Target, an RNA-binding S4 domain-containing protein from the Terrabacteria group: MKTIPITTEFIKLQDLMKLANVVETGGEAKERIQGGEVLVNGEVCTMRGKKIRPGDDVCFAGKHYTVKYAD

Starting nanobody: EVQLVESGGGLVRAGGSLRLSCAASLRSPNLVIVAMGWFRQDPGKEREFVAAISWSSGKTSYPDSVKGRFTISKDNARNAVYLQMNNLKPEDTAVYYCAVYAELRRLLITTRYWGQGTQVTVSS

The target site comprises helical residues K30, E31, Q34 and G35, loop residues G36, E37, L39, G42, E43, V44, T46, A61 and G62, and strand residues C59, K63 and H64. Numbering runs sequentially along each chain, without an antibody scheme. All structures and effects on binding are computed predictions, not measurements. Each candidate carries substitutions in the nanobody and is compared with the baseline, the best design so far.

## Candidate 1

A35V (CDR1), S61V (CDR2) and Y101S (CDR3) are together predicted to diminish binding. No reliable pose emerges. Y101 hydrogen-bonds to the backbone of target G36 and lies against target L39 and V44, a reach serine probably cannot match. The valines also enlarge two residues that skim target V44.

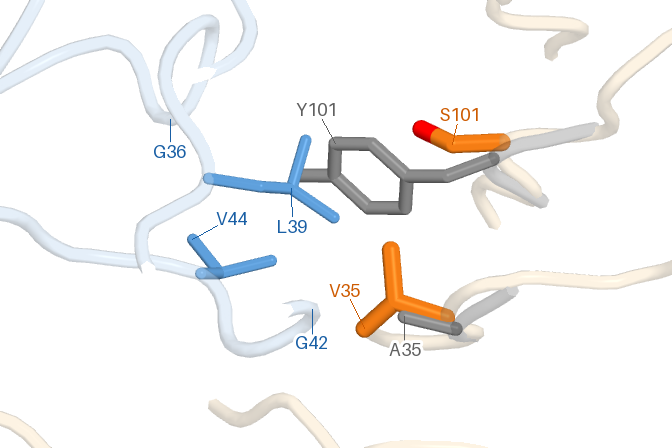
Y101S and A35V overlaid on the baseline pose near target G36, L39, G42 and V44, with old side chains gray, new ones orange and target residues blue. Each close-up shows one of several predicted models, with close polar atoms joined by dashes; only those that persist from model to model count as bonds in the text.

## Candidate 2

Pairing A35L with R112Q in CDR3 is predicted to diminish binding. R112 hydrogen-bonds to the backbone of target G35 and G36 and rests on E37, while A35 grazes target L39, G42 and V44. Leucine may crowd that space, but the uncertain pose leaves the cause open.

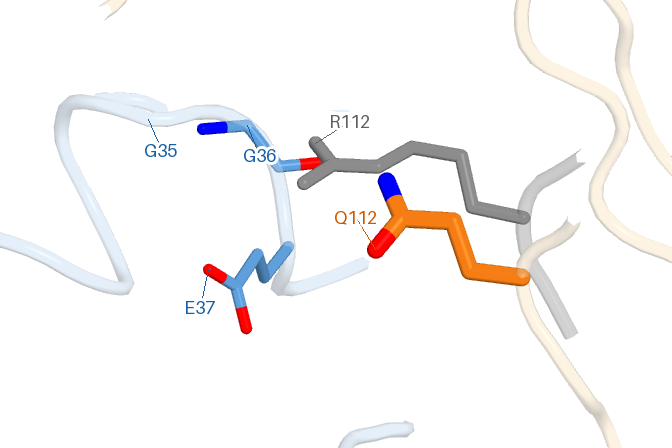
R112Q beside target G35, G36 and E37.

## Candidate 3

With S61N and R112F, predicted binding diminishes. Phenylalanine cannot donate arginine's hydrogen bonds, and asparagine adds bulk near target V44. The complex is too uncertain to show whether either matters.

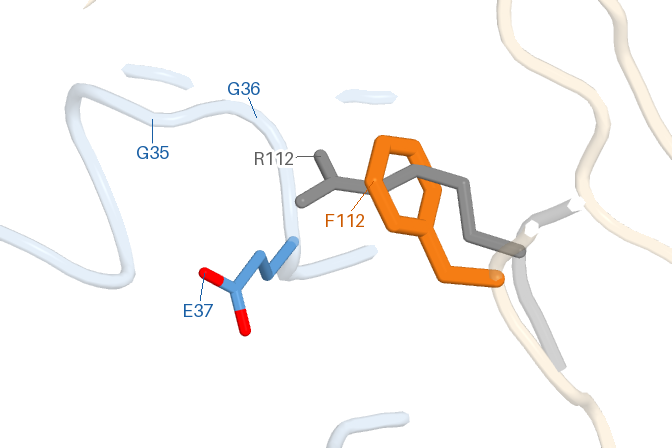
R112F near target G35, G36 and E37.

## Candidate 4

E103N and L108H, both in CDR3, leave predicted binding about level, and neither is kept. Both original residues hydrogen-bond to target H64, L108 through its backbone. N103 only brushes H64, whereas H108 packs against target M1 and H64. New hydrogen bonds from binder S57 to target E43 and binder T110 to H64 may offset the losses.

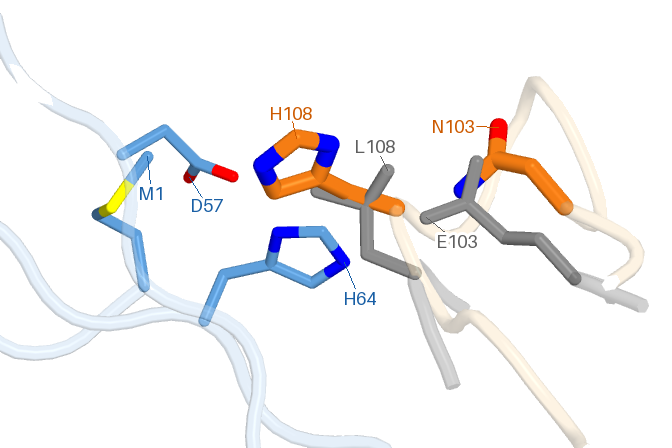
L108H and E103N with target M1, D57 and H64.

## Candidate 5

The combination S61N, Y101I and R112G is predicted to diminish binding. It has no dependable pose. Isoleucine stays hydrophobic but lacks tyrosine's hydroxyl, and glycine has no side chain, so both side-chain links to the backbone of target G36 are presumably lost.

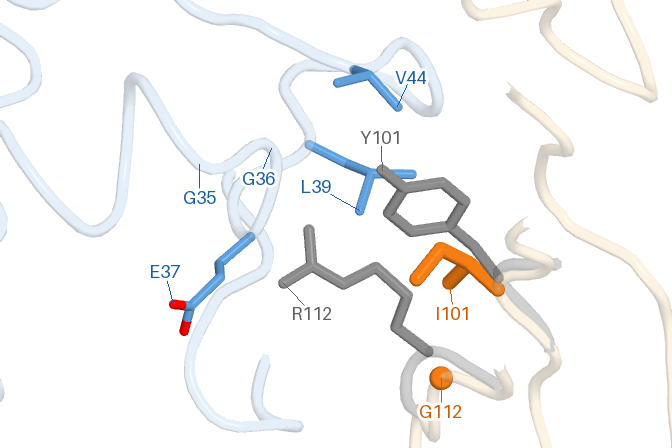
Y101I and R112G overlaid on the baseline pose at target G35, G36, E37, L39 and V44.

## Candidate 6

S54D in CDR2, with S61Y and L108A, is expected to diminish binding. Placement becomes uncertain. S54 lies close to target G42 and E43, so aspartate may repel the glutamate, and tyrosine may not fit beside target V44. Alanine could in principle keep the backbone bond to target H64.

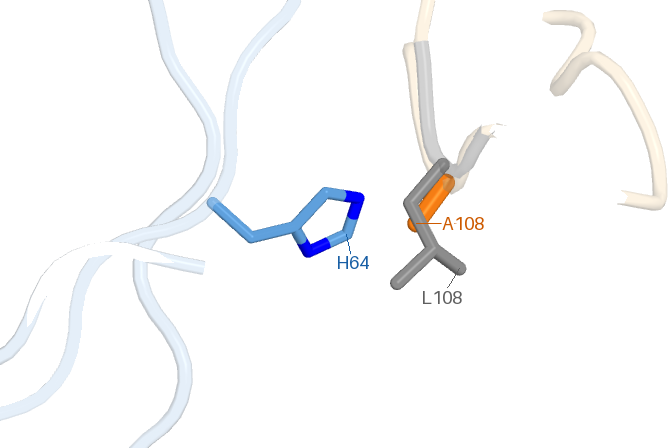
L108A overlaid on the baseline pose beside target H64.

## Candidate 7

A52P and S57A in CDR2, with E103D and I109E in CDR3, diminish predicted binding. Proline may distort the backbone where A52 meets target V44, and the shorter aspartate may miss target H64. Binder I109 sits on target G62 and S57 skims E43, but without a trustworthy pose the effects cannot be separated.

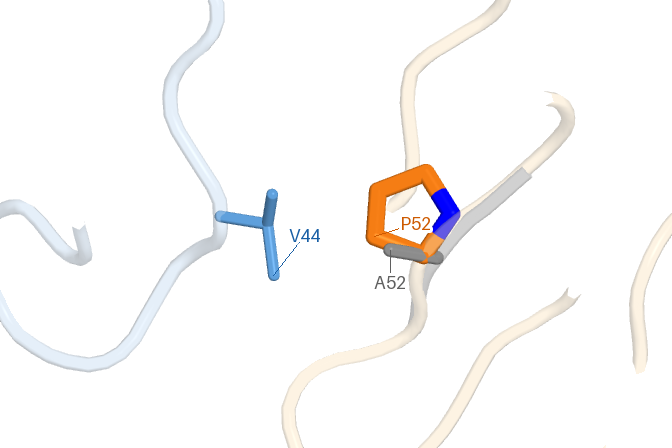
A52P overlaid on the baseline pose at target V44.

## Candidate 8

S54I plus I109V is predicted to diminish binding. No clear pose results. Isoleucine puts a branched, nonpolar group beside target G42 and E43, where it may fit poorly, and valine trims the side chain that covers target G62.

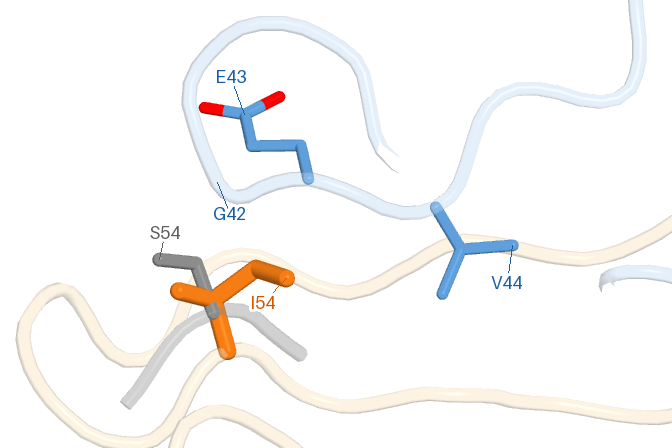
S54I near target G42, E43 and V44.

## Candidate 9

V32I (CDR1), K59S (CDR2), T110I and R112M leave predicted binding essentially unchanged, so the baseline stands. Position 32 stays off the interface, and S59 adds a hydrogen bond to target E43. I110 still packs on target C59 but loses the backbone bond to G62. M112 makes no lasting contact, which suggests that arginine's bonds are dispensable.

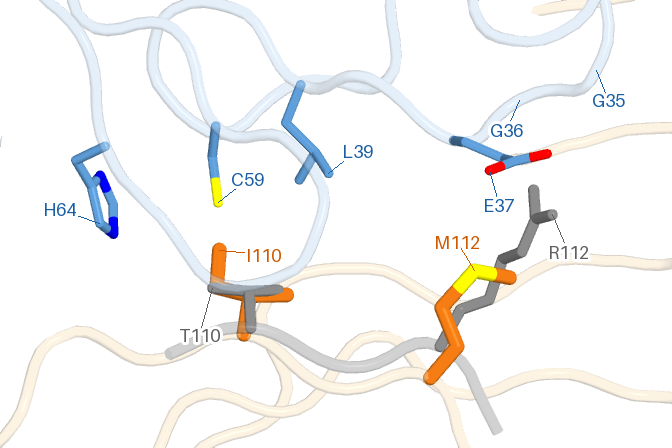
T110I and R112M with target G35, G36, E37, L39, C59 and H64.

## Candidate 10

Together, A35Q, Y101L, T110Y and R112S are predicted to diminish binding. The nanobody has no well-defined placement. Leucine cannot supply tyrosine's bond to target G36, while glutamine and tyrosine may overfill the spaces by target L39 and C59.

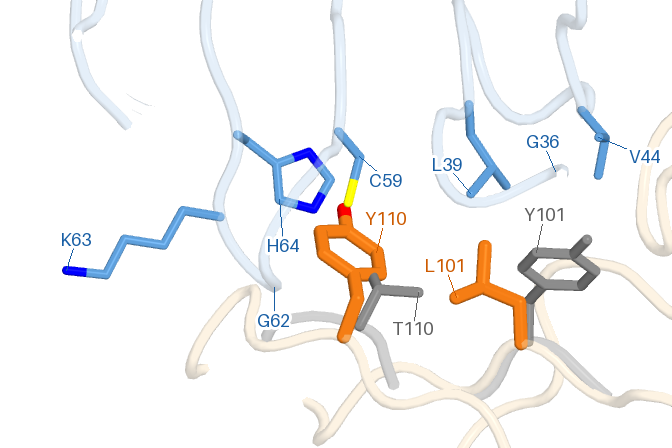
Y101L and T110Y overlaid on the baseline pose near target G36, L39, V44, C59, G62 and H64.

## Candidate 11

For S54Y, Y101S, L108T and I109Q, the prediction is diminished binding. The pose is again unreliable. Losing the ring over target L39 and V44 is a plausible cause, though added bulk near target E43 or the changes beside G62 and H64 may contribute.

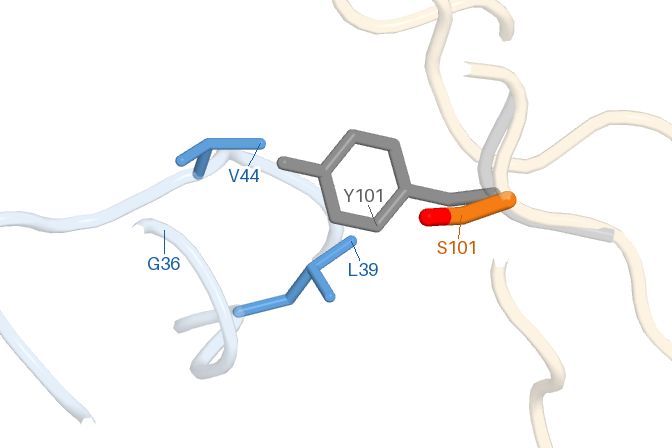
Y101S overlaid on the baseline pose at target G36, L39 and V44.

## Candidate 12

P29S (CDR1), L108N, I109E and T111Y (CDR3) are predicted to boost binding, and this design becomes the baseline. E109 keeps the contact with target G62 and adds a salt bridge to K63. Y111 also packs on G62, which threonine did not, and a glycine's exposed backbone should suit a flat ring. These gains plausibly outweigh the hydrogen bonds to target H64 lost at binder positions 103 and 108. S29 stays out of contact. I109E also appears in candidate 7, so it guarantees no gain.

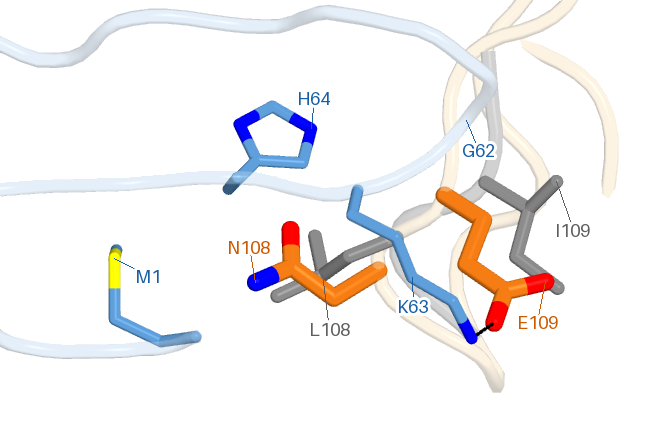
I109E and L108N with target M1, G62, K63 and H64.

## Candidate 13

Adding K59S, T110I and R112P boosts predicted binding, and all three carry forward. I110 lays its hydrophobic side chain on target L39 as well as C59 and retains the backbone bond to G62. S59 gives up the salt bridge that K59 makes with target E43 in this baseline, and P112 has no steady contact. Meanwhile, framework R47 hydrogen-bonds to the backbone of target G35, and framework F39 gains target G35 and T46. Improved packing may explain the result, but the similar candidate 9 is neutral, so context seems to matter.

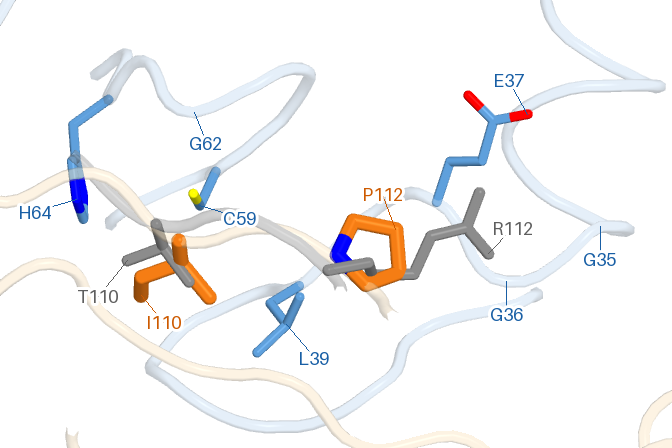
T110I and R112P with target G35, G36, E37, L39, C59, G62 and H64.

## Candidate 14

Y101V, N108T and Y111L are predicted to diminish binding sharply. No credible pose remains. Two rings go at once, one covering target G36, L39 and V44 and the other A61 and G62, and smaller aliphatic groups probably cannot replace them. N108, whose backbone bonds to target H64 in this baseline, changes too.

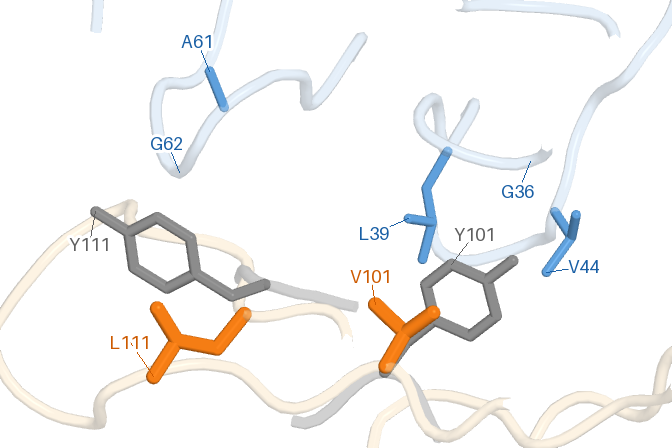
Y101V and Y111L overlaid on the baseline pose at target G36, L39, V44, A61 and G62.

## Candidate 15

S59N with L104D in CDR3 is predicted to boost binding, giving a new baseline. The longer amide of N59 hydrogen-bonds to target E43, which serine only grazed, and binder I110 gains contact with target H64. Position 104 makes no steady contact before or after, so its share is unexplained.

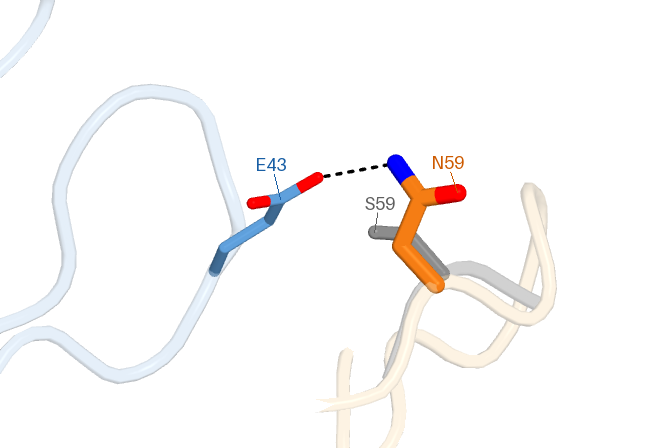
S59N beside target E43.

## Candidate 16

With A52K, N59D and I110V, predicted binding diminishes greatly. The pose cannot be trusted. Lysine brings length and charge to a nonpolar contact with target V44, and aspartate replaces a hydrogen-bond donor with a like charge facing target E43. Valine offers less surface to target C59 and H64. Any of these could be responsible.

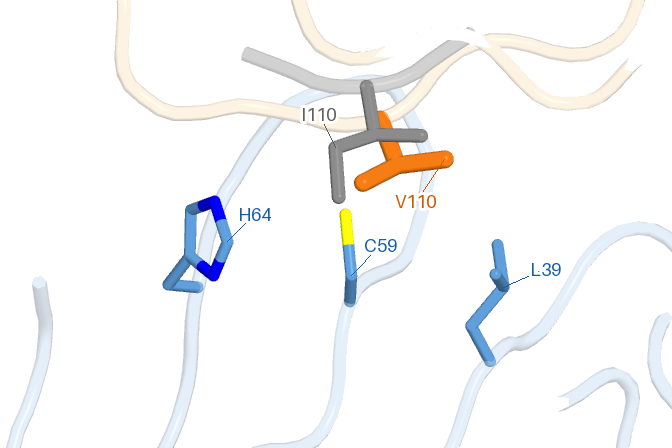
I110V overlaid on the baseline pose near target L39, C59 and H64.

## Candidate 17

N108Y and Y111T are predicted to diminish binding by a wide margin. Y108 loses the backbone bond to target H64, and T111 no longer reaches target A61 and G62. Binder I110 also loses its backbone bond to G62, and binder F39 leaves target T46. The pair appears to loosen CDR3's hold on this edge.

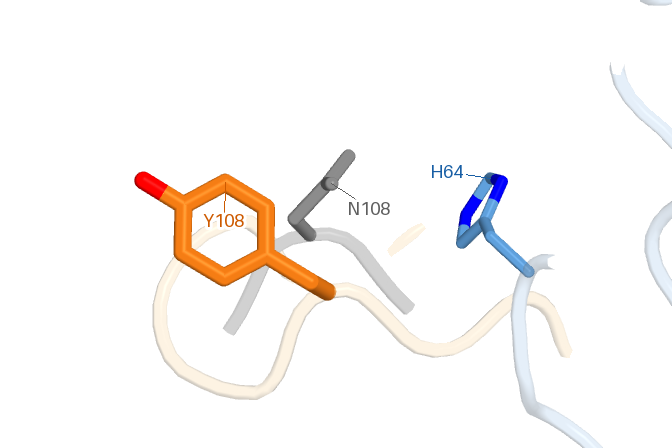
N108Y beside target H64.

## Candidate 18

V34D (CDR1), S54G and Y111K greatly diminish predicted binding. No convincing pose is found. Aspartate places charge where valine packs on target G42, near acidic E43, and glycine may make CDR2 more flexible. Lysine removes the ring from target A61 and G62.

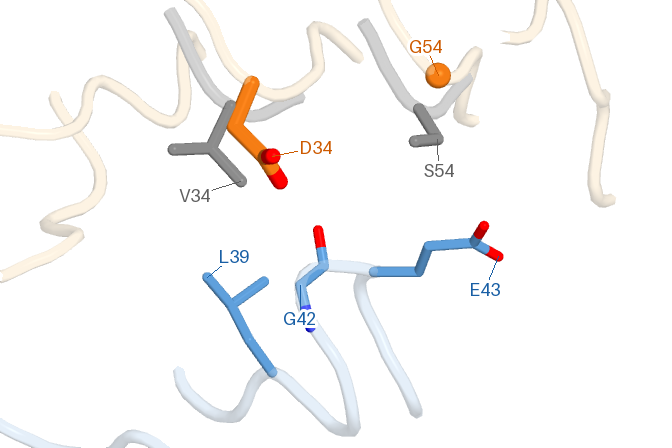
V34D and S54G near target L39, G42 and E43.

## Overall design

Candidate 15 is the best design, with a confidently modelled interface and predicted binding far above the start. It carries P29S, K59N, L104D, L108N, I109E, T110I, T111Y and R112P.

Its sequence: EVQLVESGGGLVRAGGSLRLSCAASLRSSNLVIVAMGWFRQDPGKEREFVAAISWSSGNTSYPDSVKGRFTISKDNARNAVYLQMNNLKPEDTAVYYCAVYAEDRRLNEIYPYWGQGTQVTVSS

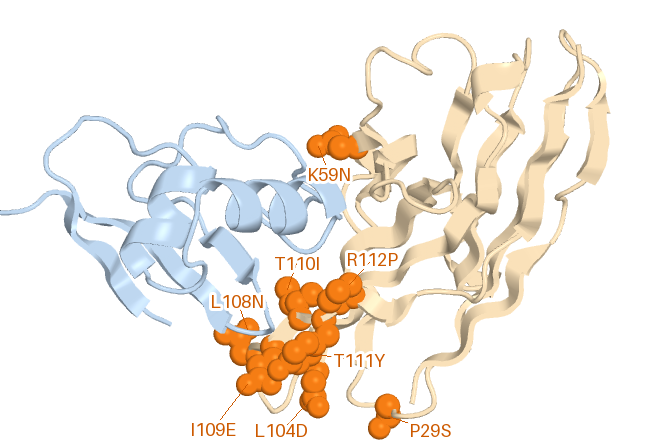
The whole complex, with the target pale blue, the binder pale orange and side chains that differ from the start as orange spheres.

## What the target favors

Because substitutions come in groups, individual preferences are inferences. The predictions favor tyrosine at binder position 101, bonding to the backbone of target G36 and covering L39 and V44. Further along CDR3, they favor an acid at 109 for target K63, a medium-sized hydrophobic residue at 110 for C59 and an aromatic ring at 111 for A61 and G62. Backbone hydrogen bonds from positions 108 and 110 to target H64 and G62 appear to secure this stretch.

A neutral donor at binder position 59 suits target E43. Binder V34 and A52 supply compact nonpolar contacts with target G42 and V44, while framework F39, R47 and F49 engage target G35, G36 and T46. Arginine at 112 is unnecessary.

The predictions argue against replacing binder Y101 or Y111, enlarging binder A35, A52 or S61, altering S54, and placing acids near target E43. Every candidate that does so is predicted to bind less well than its baseline.